# Substitutions in an antibody Fv against an aspartate carbamoyltransferase regulatory chain

The target is the aspartate carbamoyltransferase regulatory chain (allosteric domain protein) from Bacillota: MLNINSITNGIVIDHISPGNGIKIYYMLELDKADYTVALIMNAQSKKHGCKDMIKIENVLDLDLTALGVMDSNITINLIKDERISEKINLELPHHVEGVLECNNPRCVSTSERNIVHRFSLVDKEKRLYKCDYCDHLYNVED

Our starting Fv is: VH: EVTLKESGPALVKPTQTLTLTCTFSGFSDVWVSGGIGWIRQPPGKALEWLANIYARDRKRYNPSLKNRLTISKDTSKNQVVLTMTNMDPVDTATYYCARLDNDVLRVWGQGTMVTVSS VL: DIQMTQSPSSLSASVGDRVTITCLASEDIPDFLAWYQQKPGKAPKLLIYAADTLQSGVPSRFSGSGSGTDYTLTISSLQPEDFATYYCQQFTSYPPTFGGGTKVEIK

This is the structural model for those sequences.
């Protein structure tokens, strides 16, 4: 059984579906962080069998809004003085940048390297997004 | 729980650059799930969106004003700065900053009136 | 850009009246619409987001409805503190845009 120390101040990304933790780790560029990060894969979960988890110490400027697109089960815990100070349940973001990629080969976002991939939510219940450049529709999967 | 206050000059001359600062207090969670937006309102007229800033310096500007606007943040000071170049009398307005939560303008500052005149 | 057209531009009503304000979008804005209340000399206050979701702390006499391009703010029984200007705003696409406002005045 692995023991990972609790964090003093920072963020715990919890209830990540198994296998998504490493994807989130790279999406947030945590491999380049100068602060302490712990990625825990295949931890035991009371409700879902297994989960991934990320613990991040002493971070202020980290955008977690896109995580709602990547995994609907995620819980964000803000930690202050070794205690949960706030729990954040992420909704589907109305606008997403840099997480989704358009698969329309005629879209400027697929043909130009410097274009930020941008999507807008069009149906929350169906988890349906449109590309902001070409208006093609995409369902996001859990 | 987040409070916001705009600060800057009340009077600016035409062609000058306006610099406004939004100072907010509360948890630093504003960047985790949202950001800060700027909106203006000319006297007696409707609201107009100017710019948003999010975590990791992601930014969006009103296209009609893009060449005139610069938005930046200092996360250690809980401040966001809006700069608008080449001010004109038509830019006379109350300027607001607001906390974004999933792009909803959930909490607004009190606003600061900026008059552009000779 | 999505144009937001509010009607009426102003209305007069008495305390206790049911008030309805409409907001028309120039294209489909799948329920990504907010309503704000603004009293003279004050900042706007969020009332409703996602077309029909009441912001915390807002009285239940306020409600939102609509879909597609047609949206409505309803005040079921107007109170003295409700005399203000009301704005709709879409946040489906950039730039987010506001309606021209509806001033609700005492009769």

We number each chain sequentially, without an antibody numbering scheme. Binder residues carry VH or VL, and unlabelled residues are the target's. Every structure and outcome here is computed, and none is confirmed by experiment.

The site is mostly loops. VH CDR2 meets the acidic Glu29, Asp61, Asp63 and Glu97, while VH CDR1 lies against Leu64. Both CDR3 loops gather around His94 and His95, and VL CDR1 reaches a strand bearing Leu121 and Val122. Each step modifies the best design so far, which we call the template.

## Step 1: VH alanine 55 to asparagine

This substitution leaves the predicted hold on the target far looser than the template's. VH Ala55 rests against Leu62 and Asp63, and with asparagine the Fv cannot be placed reliably. Perhaps a larger, polar group does not fit. We keep alanine.

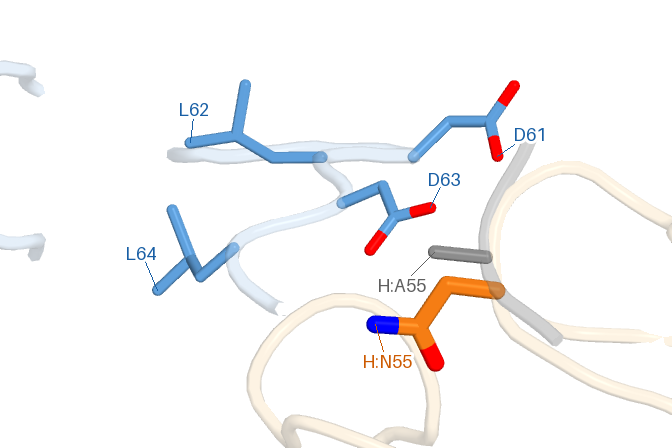
VH alanine 55 to asparagine, with the old side chain gray, the new one orange, and target residues including Leu62 and Asp63 blue. The close-ups each come from a single predicted structure, whose polar contacts are dashed; a bond that most other predictions lack is treated as absent in the text.

## Step 2: VL threonine 92 to histidine

Histidine versus the template: stronger predicted binding. VL Thr92 only grazes His95 and Ser120, whereas VL His92 hydrogen-bonds to His95 through its own backbone, so the side chain may help by positioning the loop. Elsewhere, VH Asn102 gains a hydrogen bond to His94, and VH Thr75 leaves Asp61. We carry histidine forward.

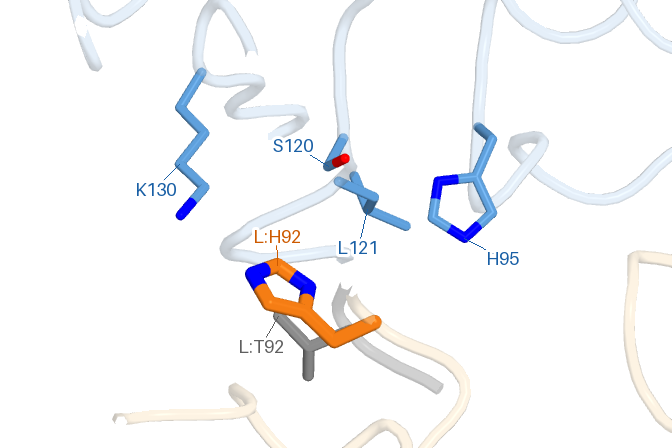
VL threonine 92 to histidine, near His95 and Ser120.

## Step 3: VH serine 28 to threonine, VL serine 93 to aspartate

Applied together, these yield a looser predicted binder. VH residue 28 hydrogen-bonds to Glu86 either way. VL Ser93 brushes His95, while aspartate finds no lasting partner. Such small differences do not explain the decline or tell us which substitution causes it. Both serines stay.

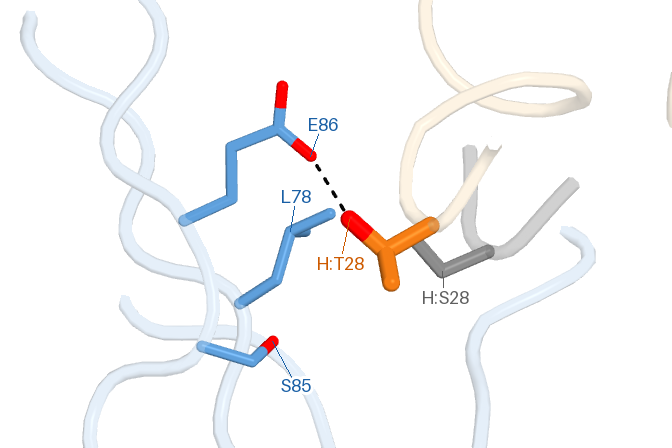
VH serine 28 to threonine, near Ser85 and Glu86.

## Step 4: VL histidine 92 to leucine

The leucine mutant is expected to bind far less avidly than the template. Where VL His92 bonds to His95, we now have no trustworthy arrangement to inspect. Since threonine also supports a modelled complex, this position may prefer a polar side chain. Histidine remains.

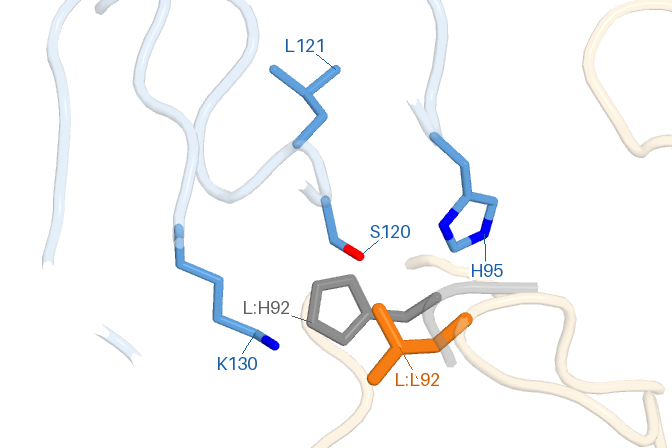
VL histidine 92 to leucine, near His95 and Ser120.

## Step 5: VL proline 30 to tyrosine

Tyrosine leaves the modelled hold tighter than the template's. VL Pro30 touches Val122, and tyrosine keeps that contact while extending to Lys130. An aromatic ring can lie along a lysine's hydrocarbon stem, which may explain the gain. VH Asp103 also acquires a hydrogen bond to His95, though VH Ala55 loses Leu62. Tyrosine joins the template.

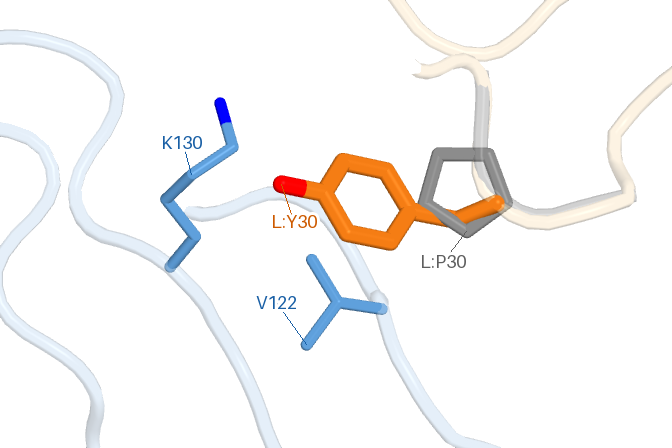
VL proline 30 to tyrosine, near Val122 and Lys130.

## Step 6: VL tyrosine 94 to methionine

Methionine versus the template: far weaker predicted binding. VL Tyr94 leans on His95, but methionine makes no consistent contact. VH Arg58 loses its salt bridge to Glu97, and VH Asn102 loses a hydrogen bond to His94. New packing by VH Phe27 and VH Ala55 does not compensate. The ring probably steadies the wider interface, and we retain it.

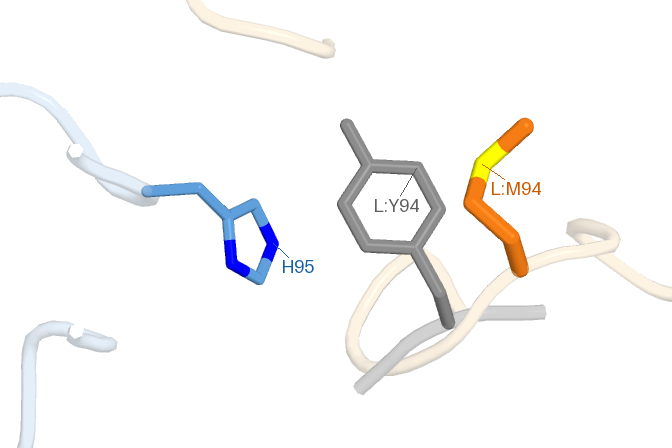
VL tyrosine 94 to methionine, near His95.

## Step 7: VH alanine 55 to arginine

Arginine here yields a far looser predicted binder. VH Ala55 sits against Asp63, so a positive charge might seem suitable, yet no dependable binding geometry emerges. Taken with asparagine, this suggests that space matters more than charge. Alanine stays.

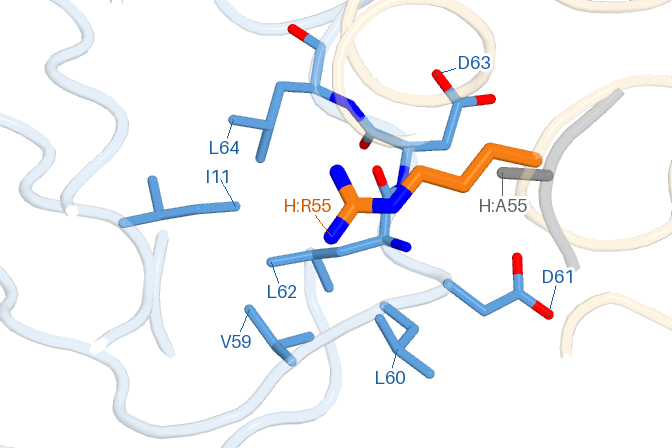
VH alanine 55 to arginine, laid onto the earlier design's pose near Asp61, Leu62 and Asp63.

## Step 8: VH serine 33 to leucine, VL phenylalanine 32 to isoleucine

The double mutant is predicted to bind more avidly than the template. VH Ser33 skims Thr65, whereas leucine finds a hydrophobic partner in Ile88, which VH Val32 relinquishes. VL Ile32 keeps phenylalanine's contact with His94 but gives up Leu121 and Val122. Meanwhile, VH Ala55 gains Asp61 and Leu62, and VH Asn102 loses a hydrogen bond to His94. We cannot divide the credit, and both substitutions go forward.

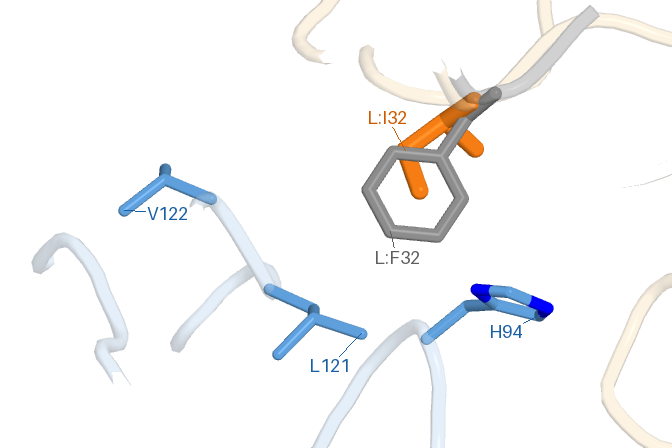
VL phenylalanine 32 to isoleucine, near His94, Leu121 and Val122.

## Step 9: VH valine 32 to serine, VL isoleucine 32 to valine

This pair leaves the predicted hold about as it was. VH Ser32 preserves both the packing and the backbone-to-backbone hydrogen bond with Leu64, and adds a bond to the Leu62 backbone. VL Val32 still meets His94. The preserved contacts may explain the tolerance, and the template is unchanged.

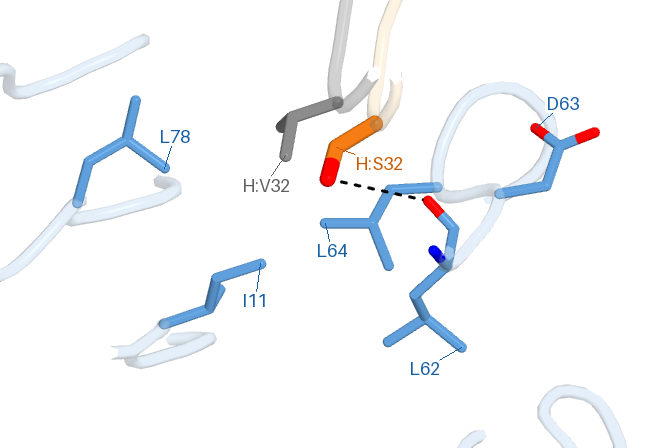
VH valine 32 to serine, near Leu62 and Leu64.

## Step 10: VH aspartate 103 to glutamine

Glutamine versus the template: far weaker computed binding. VH Asp103 lies against His95 and hydrogen-bonds to it. Glutamine is longer and neutral, and either difference could disturb that pairing, but the resulting complex is too uncertain to read. We keep aspartate.

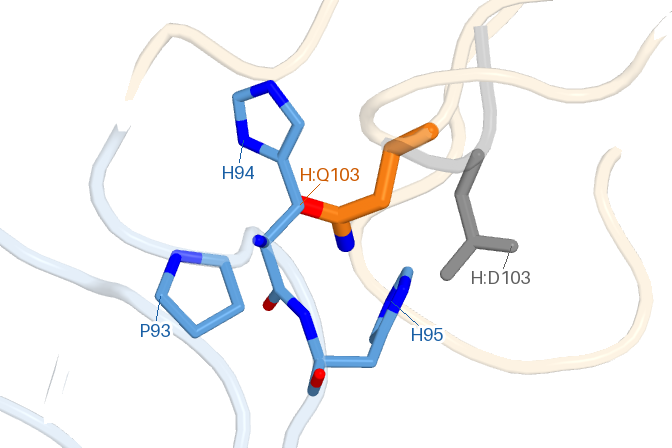
VH aspartate 103 to glutamine, laid onto the earlier design's pose near His94 and His95.

## Step 11: VH aspartate 103 to proline

Proline yields a far looser predicted binder, again without a reliable placement. Its side chain cannot hydrogen-bond to His95, and it constrains the backbone. Both replacements point toward a need for a short, acidic residue, so aspartate remains.

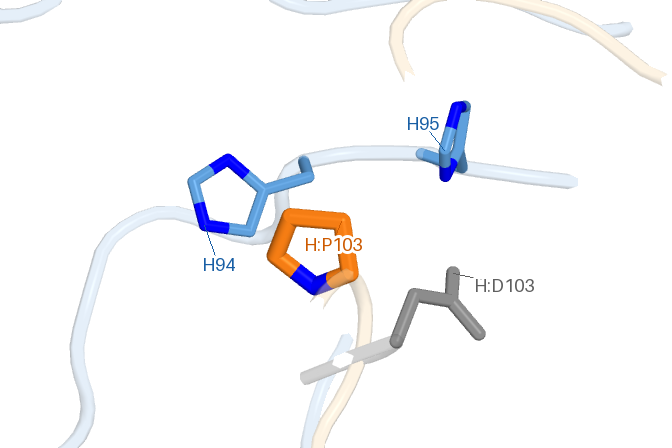
VH aspartate 103 to proline, laid onto the earlier design's pose near His94 and His95.

## Step 12: VH arginine 56 to histidine, VL tyrosine 30 to methionine

This mutant is expected to bind less avidly than the template. VH His56 keeps its backbone bond to Asp61 but loses arginine's salt bridge with Glu29 and hydrogen bond to the Leu28 backbone. VL Met30 holds Val122 but misses Lys130, and the bond from VH Asp103 to His95 disappears. Either substitution could be responsible, and we take neither.

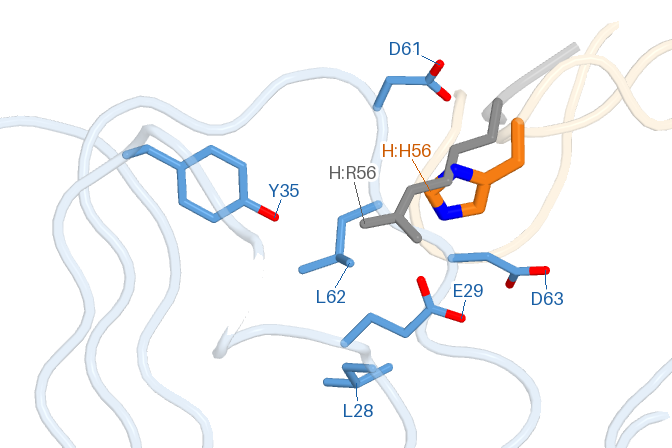
VH arginine 56 to histidine, near Leu28, Glu29 and Asp61.

## Step 13: VL isoleucine 32 to serine

Serine leaves the modelled hold essentially unchanged. VL Ile32 rests on His94, which serine scarcely reaches, so this packing seems to contribute little. The template keeps isoleucine.

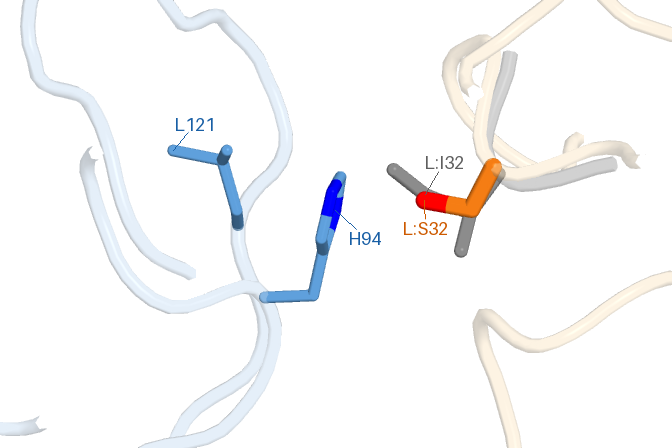
VL isoleucine 32 to serine, near His94 and Leu121.

## Step 14: VL tyrosine 30 to isoleucine

Isoleucine versus the template: weaker predicted binding. Like proline and methionine, it contacts Val122 without reaching Lys130, and VH Asp103 again lacks its hydrogen bond to His95. Hydrophobicity alone appears insufficient, and tyrosine stays.

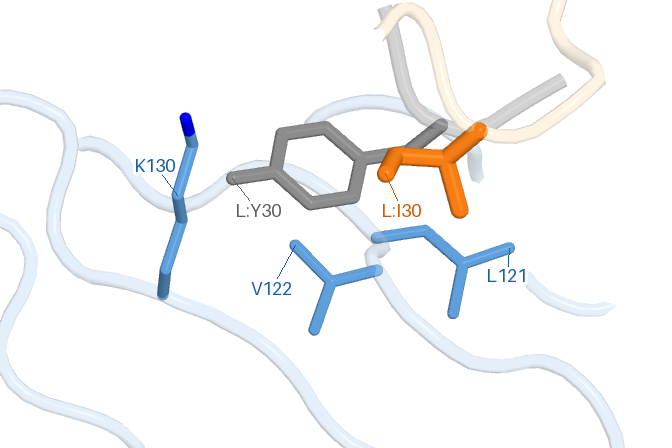
VL tyrosine 30 to isoleucine, near Val122 and Lys130.

## What this target wants

The best design comes from step 8 and combines VH Leu33 with VL Tyr30, VL Ile32 and VL His92. Its interface is confidently modelled, and its predicted binding is far stronger than at the start.

Its sequence is: VH: EVTLKESGPALVKPTQTLTLTCTFSGFSDVWVLGGIGWIRQPPGKALEWLANIYARDRKRYNPSLKNRLTISKDTSKNQVVLTMTNMDPVDTATYYCARLDNDVLRVWGQGTMVTVSS VL: DIQMTQSPSSLSASVGDRVTITCLASEDIYDILAWYQQKPGKAPKLLIYAADTLQSGVPSRFSGSGSGTDYTLTISSLQPEDFATYYCQQFHSYPPTFGGGTKVEIK

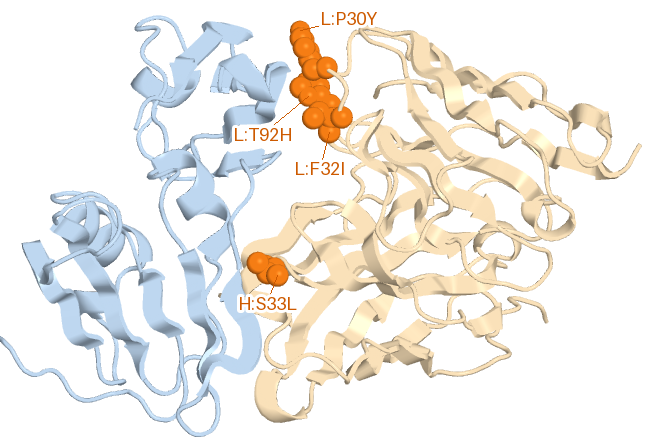
The whole final complex, with the target pale blue, the binder pale orange, and side chains that differ from the start as orange spheres.

Around His94 and His95, the predictions favor a short acid at VH 103, an aromatic ring at VL 94 and histidine at VL 92, alongside the untested contacts of VH Asn102 and VL Phe91. At VL 30 they favor tyrosine, spanning Val122 and Lys130.

The acidic patch pairs with VH Arg56, VH Arg58 and VH Lys73, although no step isolates their contributions. VH Leu33 against Ile88 belongs to a favorable pair of substitutions, while VL 32 tolerates small side chains.

Finally, the predictions argue against enlarging VH Ala55, placing leucine at VL 92, removing the rings at VL 30 and VL 94, or exchanging VH Asp103 for glutamine or proline.